Editing a nanobody against a Tepidicaulis Hpt protein

The target was an Hpt protein from Tepidicaulis, or possibly one domain of it: MAFVKGFGMKDMSIASEAEALAGLNGFSGEAGRPVDLVHLSRYTMGDRNLESELLGLFRQQARVYVSRMRDAESDQDWHRAAHSLKGSAKAVGAWAVASVCEEAESLGAGAQDARLKAIGEIEAQLDTATAYIDLLLAS

The starting binder was a 114-residue nanobody: QVQLVETGGGLVQPGGSLRLSCTASGFTFGILLMTWYRQAPGKQRELVAVILRSNGRTNYTDSVRGRFTISRDNTKNMVYLQMNSLKPEDTAVYYCNVGGSDSWGQGTQVTVSS

Folding the sequences together gives this model.
């Protein structure tokens, strides 16, 4: 009898509990999730298709900005790419990505070892966020 | 930093229309989405509409769906809000924003009154 739900206001969604459990299983290292879903839902107003499109666009755009950081020929190009990735990450609630981008954006060409380390840190946070996004979109 | 300038507000009768404009200037590269918010006196600022910059996909809060239309012009870094069938409860200061920005403009006042 699949249609008996919502009688009384105390019923709990099994899907909501499964989603919470999946989050705990996949991403426990930072008080929750690599993408702040509360923040994201404020922009999307709960529209899951819009959430999926925005997250997909973030993944695509992030790859472009990291490539531009690697290929930067001036401090301005480096700063613009890091700043742009920071802004995109903040828009979707990928706060850890935004944080490492903020630390990176003032690094000059004379700090090439620091730039390479920063790219590695950004890629690590992007991999974490991307894996989480893939889990969300597969569900 | 991005700078945001809202224009197009004014006094209008119930049932009327207004078109708001927002210019985003300064560093605007990497914007994923653009938004309109509003704040009525004594209330919290609320999201009204959102548009994805690259593909134009939109969404709206329920109270304005069907009456308001968000649009953008990526070449000018502008976002618009066409407001039709205006009601007194739409009275507020309207603000645009871009995703990832903590900067706000001064907003534009919309007053719907007979």
């Amino acid at each position: 009898m699949a249609f008996v739900k919502g009688f009384g206001m105390k019923d709990m969604s099994i899907a909501s509990e499964a989603e919470a459990l999946a989050g705990l299983n996949g991403f426990s290292g930072e008080a929750g999730r690599p993408v702040d879903l509360v923040h994201l839902s404020r922009y999307t107003m709960g529209d899951r298709n819009l959430e999926s499109e925005l997250l997909g666009l973030f993944r695509q755009q992030a790859r472009v900005y990291v490539s531009r950081m690697r290929d930067a020929e001036s401090d301005q190009d480096w700063h613009r790419a890091a700043h742009s990735l920071k802004g995109s990450a903040k828009a979707v609630g990928a706060w850890a990505v935004a944080s490492v981008c903020e630390e990176a954006e003032s690094l000059g060409a004379g700090a090439q070892d620091a730039r390479l380390k920063a790219i590695g840190e950004i890629e690590a946070q992007l991999d974490t966020a991307t894996a989480y996004i893939d889990l969300l979109l597969a569900s | 930093q991005v700078q945001l300038v809202e224009t197009g507000g004014g006094l209008v009768q119930p049932g009327g229309s207004l078109r708001l404009s927002c210019t985003a200037s300064g560093f605007t590269f990497g914007i994923l989405l653009m938004t309109w918010y509003r704040q009525a006196p004594g209330k919290q600022r609320e999201l009204v509409a959102v548009i994805l910059r690259s593909n134009g996909r939109t969404n709206y809060t329920d109270s304005v769906r069907g009456r308001f239309t968000i649009s953008r012009d990526n070449t000018k870094n502008m976002v618009y809000l066409q407001m039709n069938s205006l009601k007194p409860e739409d009275t507020a200061v309207y603000y645009c924003n871009v995703g990832g920005s903590d900067s706000w403009g001064q907003g534009t006042q919309v007053t719907v009154s007979s």

The site was mostly helical, with a hydrophobic stretch including target Y43, M45, L50, L54 and L57, and charged groups at E53, R80 and K90. The nanobody engaged it through all three CDR loops and framework L47. Numbering is sequential along each chain and follows no antibody scheme.

The structures and rankings here were all computed, and none was tested by experiment. Each mutant was compared with the parent sequence, meaning the best design up to that point.

The first mutant combined L to W at position 52 with R to S at position 57, both in CDR2, and ranked far worse. Binder L52 had rested against target L50, while R57 formed a salt bridge with target E53. The mutant could not be placed reliably, and the blame cannot be divided between added bulk and lost charge.

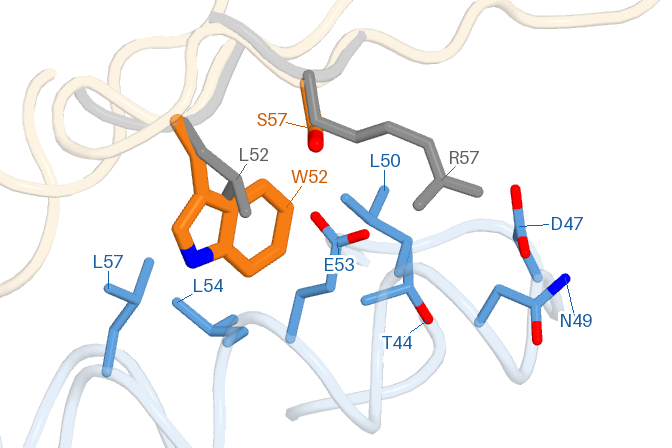
L to W at position 52 and R to S at position 57, overlaid on the parent's pose near target L50 and E53, with old side chains gray, new ones orange and target residues blue. Only one of the repeated predictions is pictured each time, with dashes for its possible hydrogen bonds; the text follows the consensus of the predictions, so the two can differ.

G to S at position 30, in CDR1, gave a poorer predicted binder. The glycine backbone had hydrogen-bonded to target Y65 and S88. With serine the binding mode became uncertain, perhaps because this close approach left little room for a side chain.

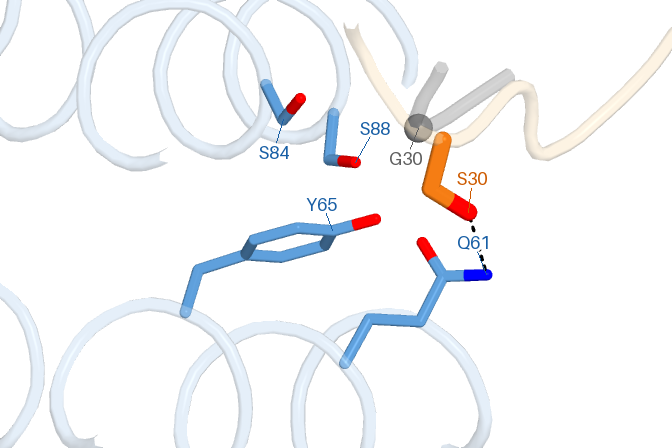
G to S at position 30, with target Y65 and S88.

L to K at position 52 ranked far worse. Leucine's contact with target L50 gave way to an unreliable model, suggesting that a charged side chain was unwelcome on this hydrophobic surface.

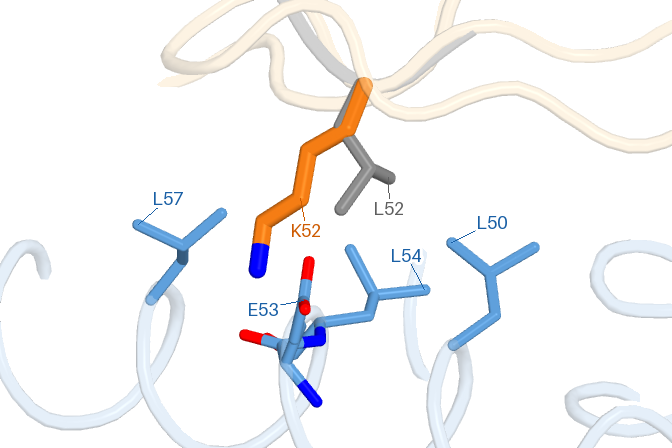
L to K at position 52, overlaid on the parent's pose near target L50 and L54.

With F to L at position 29, in CDR1, the ranking was essentially unchanged. Phenylalanine had lain against target Y65, R68 and S84, whereas leucine only grazed Y65 and S84. The ring's packing apparently contributed little, and the parent sequence was retained.

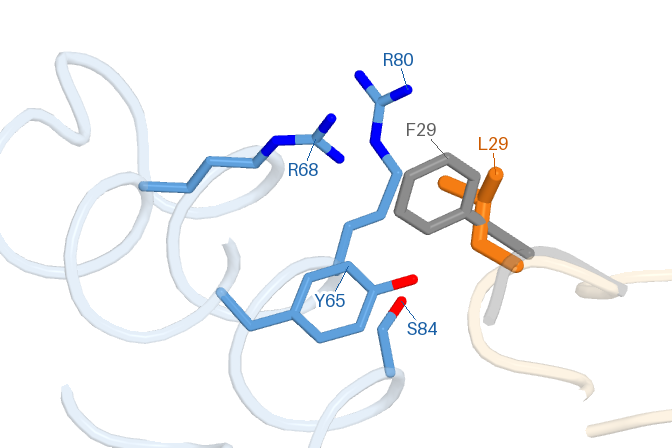
F to L at position 29, with target Y65, R68 and S84.

T to S at position 35, also in CDR1, ranked worse. Threonine had packed against target Y43, and the serine mutant had no dependable placement. The missing methyl group may have helped support that aromatic ring.

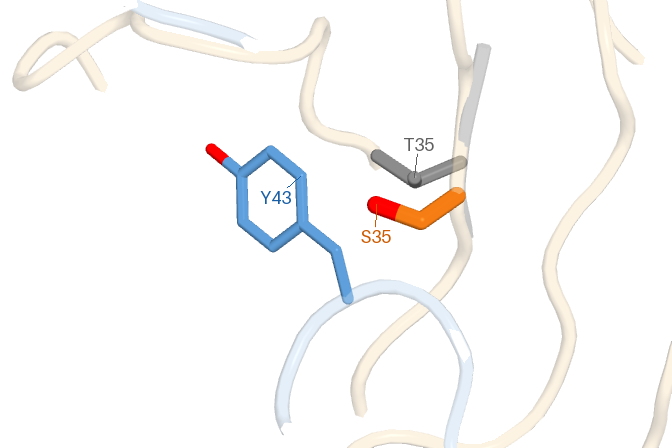
T to S at position 35, with target Y43.

Pairing V to I at position 50, in CDR2, with G to N at position 100, in CDR3, produced a far poorer predicted binder. Valine had only brushed target Y43, M45 and L50, and glycine lay lightly against Y43, G87, K90 and A91. Both edits added volume, but the uncertain model could not show which was responsible.

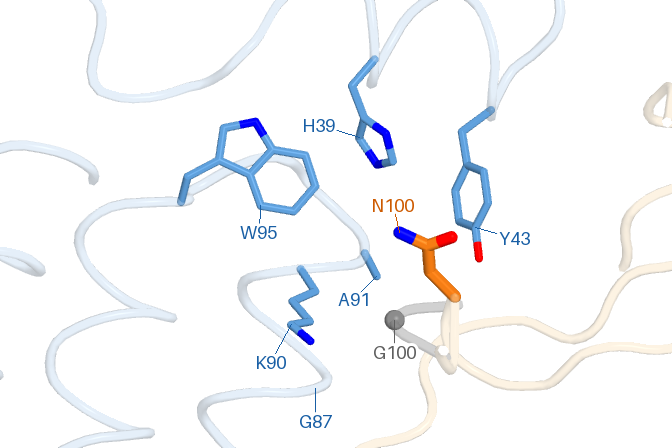
G to N at position 100, with target Y43, G87, K90 and A91.

On its own, G to V at position 100 ranked worse. Glycine's light contacts were again replaced by an ill-defined complex. The loop may have needed glycine's small size or its backbone freedom, either of which would also disfavor asparagine.

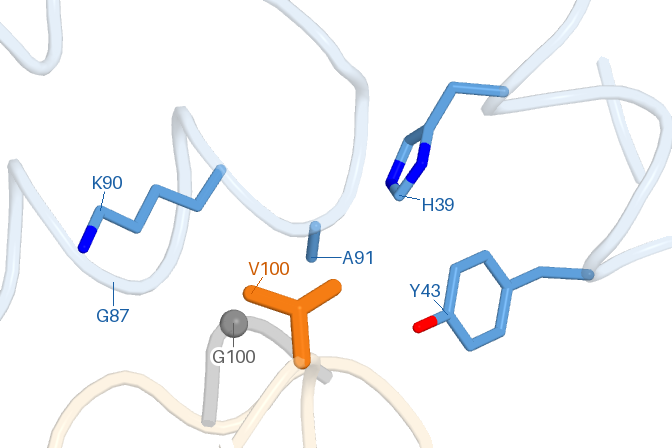
G to V at position 100, with target Y43, G87, K90 and A91.

L to M at position 33, in CDR1, ranked about level with the parent sequence and was not kept. Methionine preserved leucine's packing against target Y43 and L54 and also reached A91, without evident benefit.

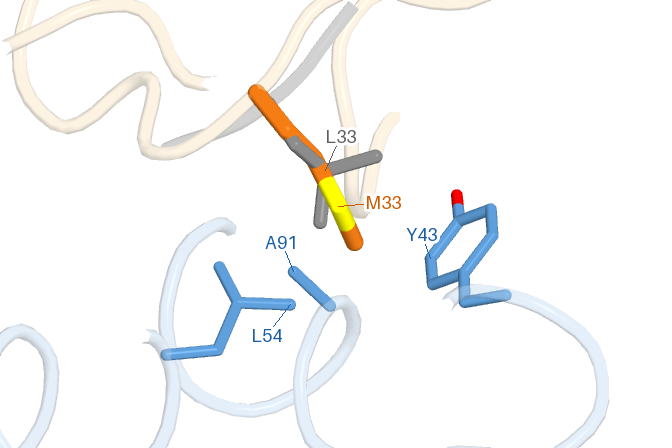
L to M at position 33, with target Y43, L54 and A91.

The mutant with L to N at position 33 ranked far worse. Where leucine had fitted against target Y43 and L54, asparagine yielded no trustworthy arrangement. Its polar amide was probably costly to bury among these side chains.

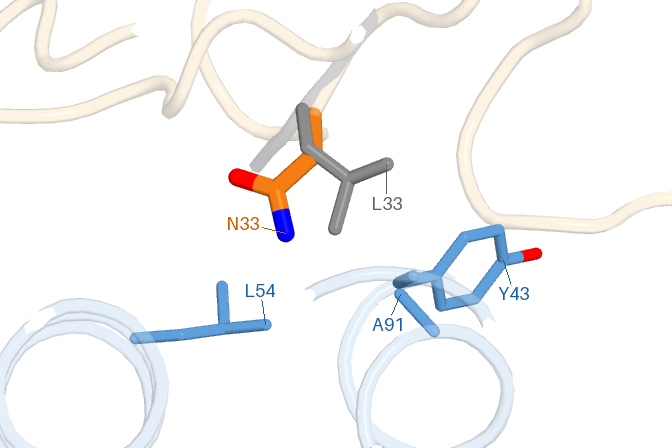
L to N at position 33, overlaid on the parent's pose near target Y43, L54 and A91.

G to P at position 30 made a much poorer predicted binder. Glycine's backbone hydrogen bonds to target Y65 and S88 could no longer be assessed, since the pose was uncertain. Proline restricts the backbone and lacks an amide hydrogen, and either feature could have upset this approach.

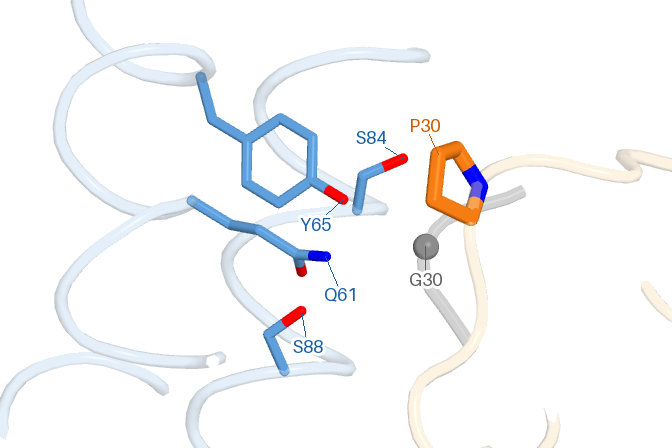
G to P at position 30, with target Y65 and S88.

S to E at position 54, in CDR2, ranked far better, and this mutant became the parent sequence. Serine had scarcely reached target L57, whereas glutamate packed against it, presumably through its methylene groups. No salt bridge appeared at this position, and the modest contact does not fully explain so large a gain.

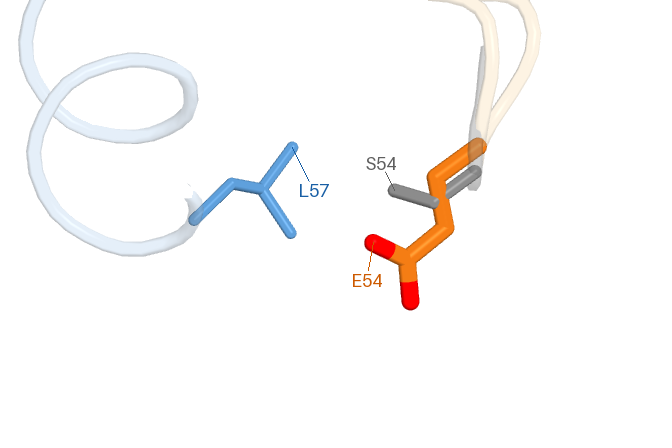
S to E at position 54, with target L57.

Repeated in this background, G to S at position 30 again ranked worse. The parent's backbone hydrogen bond to target S88 was lost, leaving serine only glancing contacts with Q61, Y65 and S88. Binder F27 also lost its packing against target H83, suggesting that the disturbance spread along CDR1.

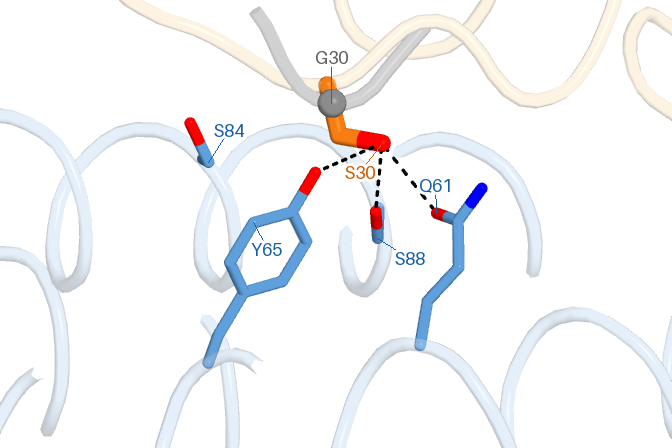
G to S at position 30, with target Q61, Y65 and S88.

L to F at position 33 gave a better predicted binder and was carried forward alongside E54. Phenylalanine kept leucine's contacts with target Y43 and L54 and added A91. Methionine had reached the same residues without a gain in the earlier background, so the advantage may have come from the way a broad, rigid ring filled the space.

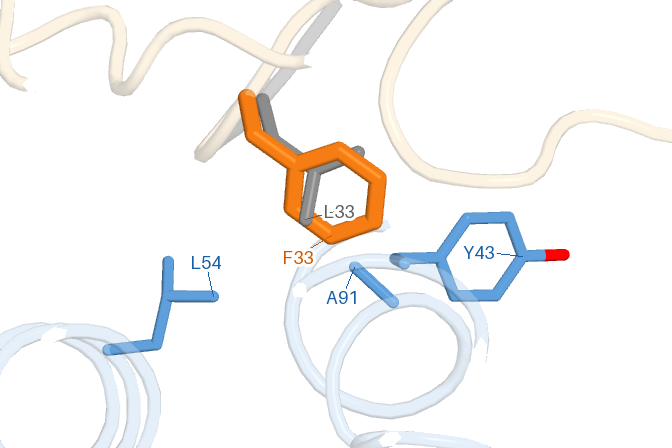
L to F at position 33, with target Y43, L54 and A91.

V to I at position 50 together with R to M at position 57 ranked better, and both edits entered the parent sequence. Packing at binder position 50 shifted from target M45 to Y43. Methionine gave up arginine's salt bridge with target E53 but still lay against L50 and E53, and reached N49. Neither edit can be credited alone, although the salt bridge was evidently dispensable in this combination.

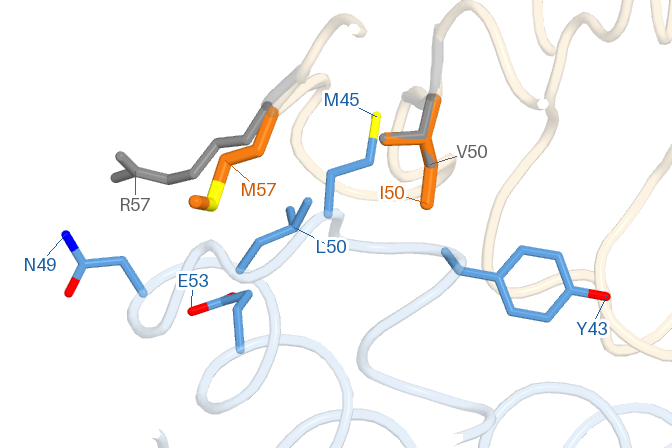
V to I at position 50 and R to M at position 57, with target Y43, M45, N49, L50 and E53.

Combining F to D at position 29 with L to Y at position 52 ranked far worse. Aspartate replaced phenylalanine's packing on target R80 with a salt bridge, and gained a backbone hydrogen bond to S84. Tyrosine retained leucine's contacts with target L50 and L54 but lost E53. The new polar bonds did not rescue the pair, and the contacts do not reveal which edit caused the drop.

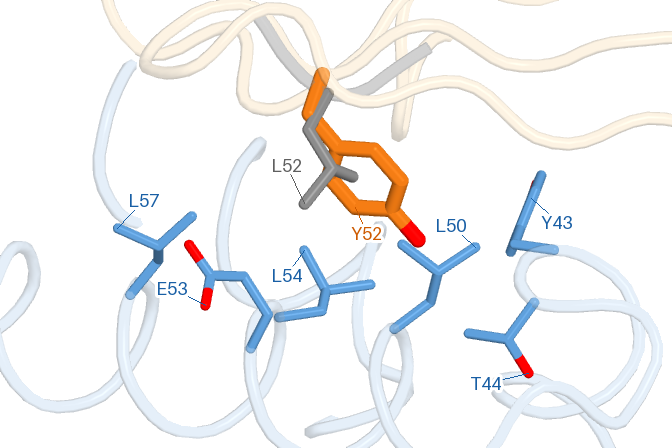
L to Y at position 52, with target L50, E53 and L54.

G to L at position 30 ranked worse. Leucine packed against target Q61 and Y65, but glycine's backbone hydrogen bond to S88 disappeared. As with serine and proline, a larger residue seemed to interfere with the loop's close approach.

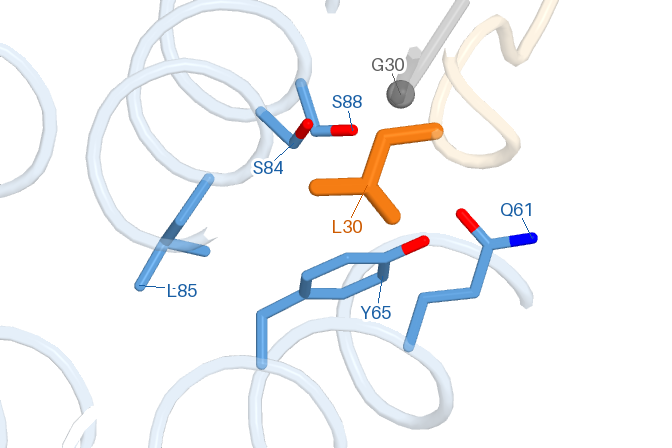
G to L at position 30, with target Q61, Y65 and S88.

The best design carried F33, I50, E54 and M57, had a confidently modelled interface, and ranked far better than the starting nanobody: QVQLVETGGGLVQPGGSLRLSCTASGFTFGILFMTWYRQAPGKQRELVAIILRENGMTNYTDSVRGRFTISRDNTKNMVYLQMNSLKPEDTAVYYCNVGGSDSWGQGTQVTVSS

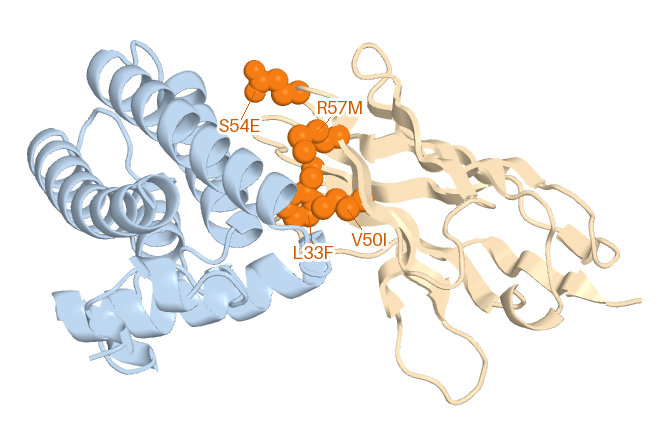
The final complex, with the target pale blue, the binder pale orange and side chains that differ from the start as orange spheres.

For this target, the predictions favor hydrophobic packing across the helical face. That means phenylalanine at binder position 33 against target Y43, L54 and A91, threonine rather than serine at 35, and leucine at 52 against target L50 and L54. They also favor glutamate at binder position 54 beside target L57, and I50 with M57 as a pair. Glycine is preferred at binder position 30, whose backbone bonds to target S88, and at 100.

Other modelled contacts were never tested by editing: binder F27 on target R80, H83 and S84, L32 on L57, F58 and S88, and L47 on Y43 and M45. The same goes for the hydrogen bonds from binder N55 to target E53 and N59 to the T44 backbone, and the salt bridge from binder D102 to target K90.

The predictions argue against replacing either glycine, or putting asparagine at binder position 33 or lysine at 52. Large aromatics at 52 also look risky, though they were tried only alongside other edits.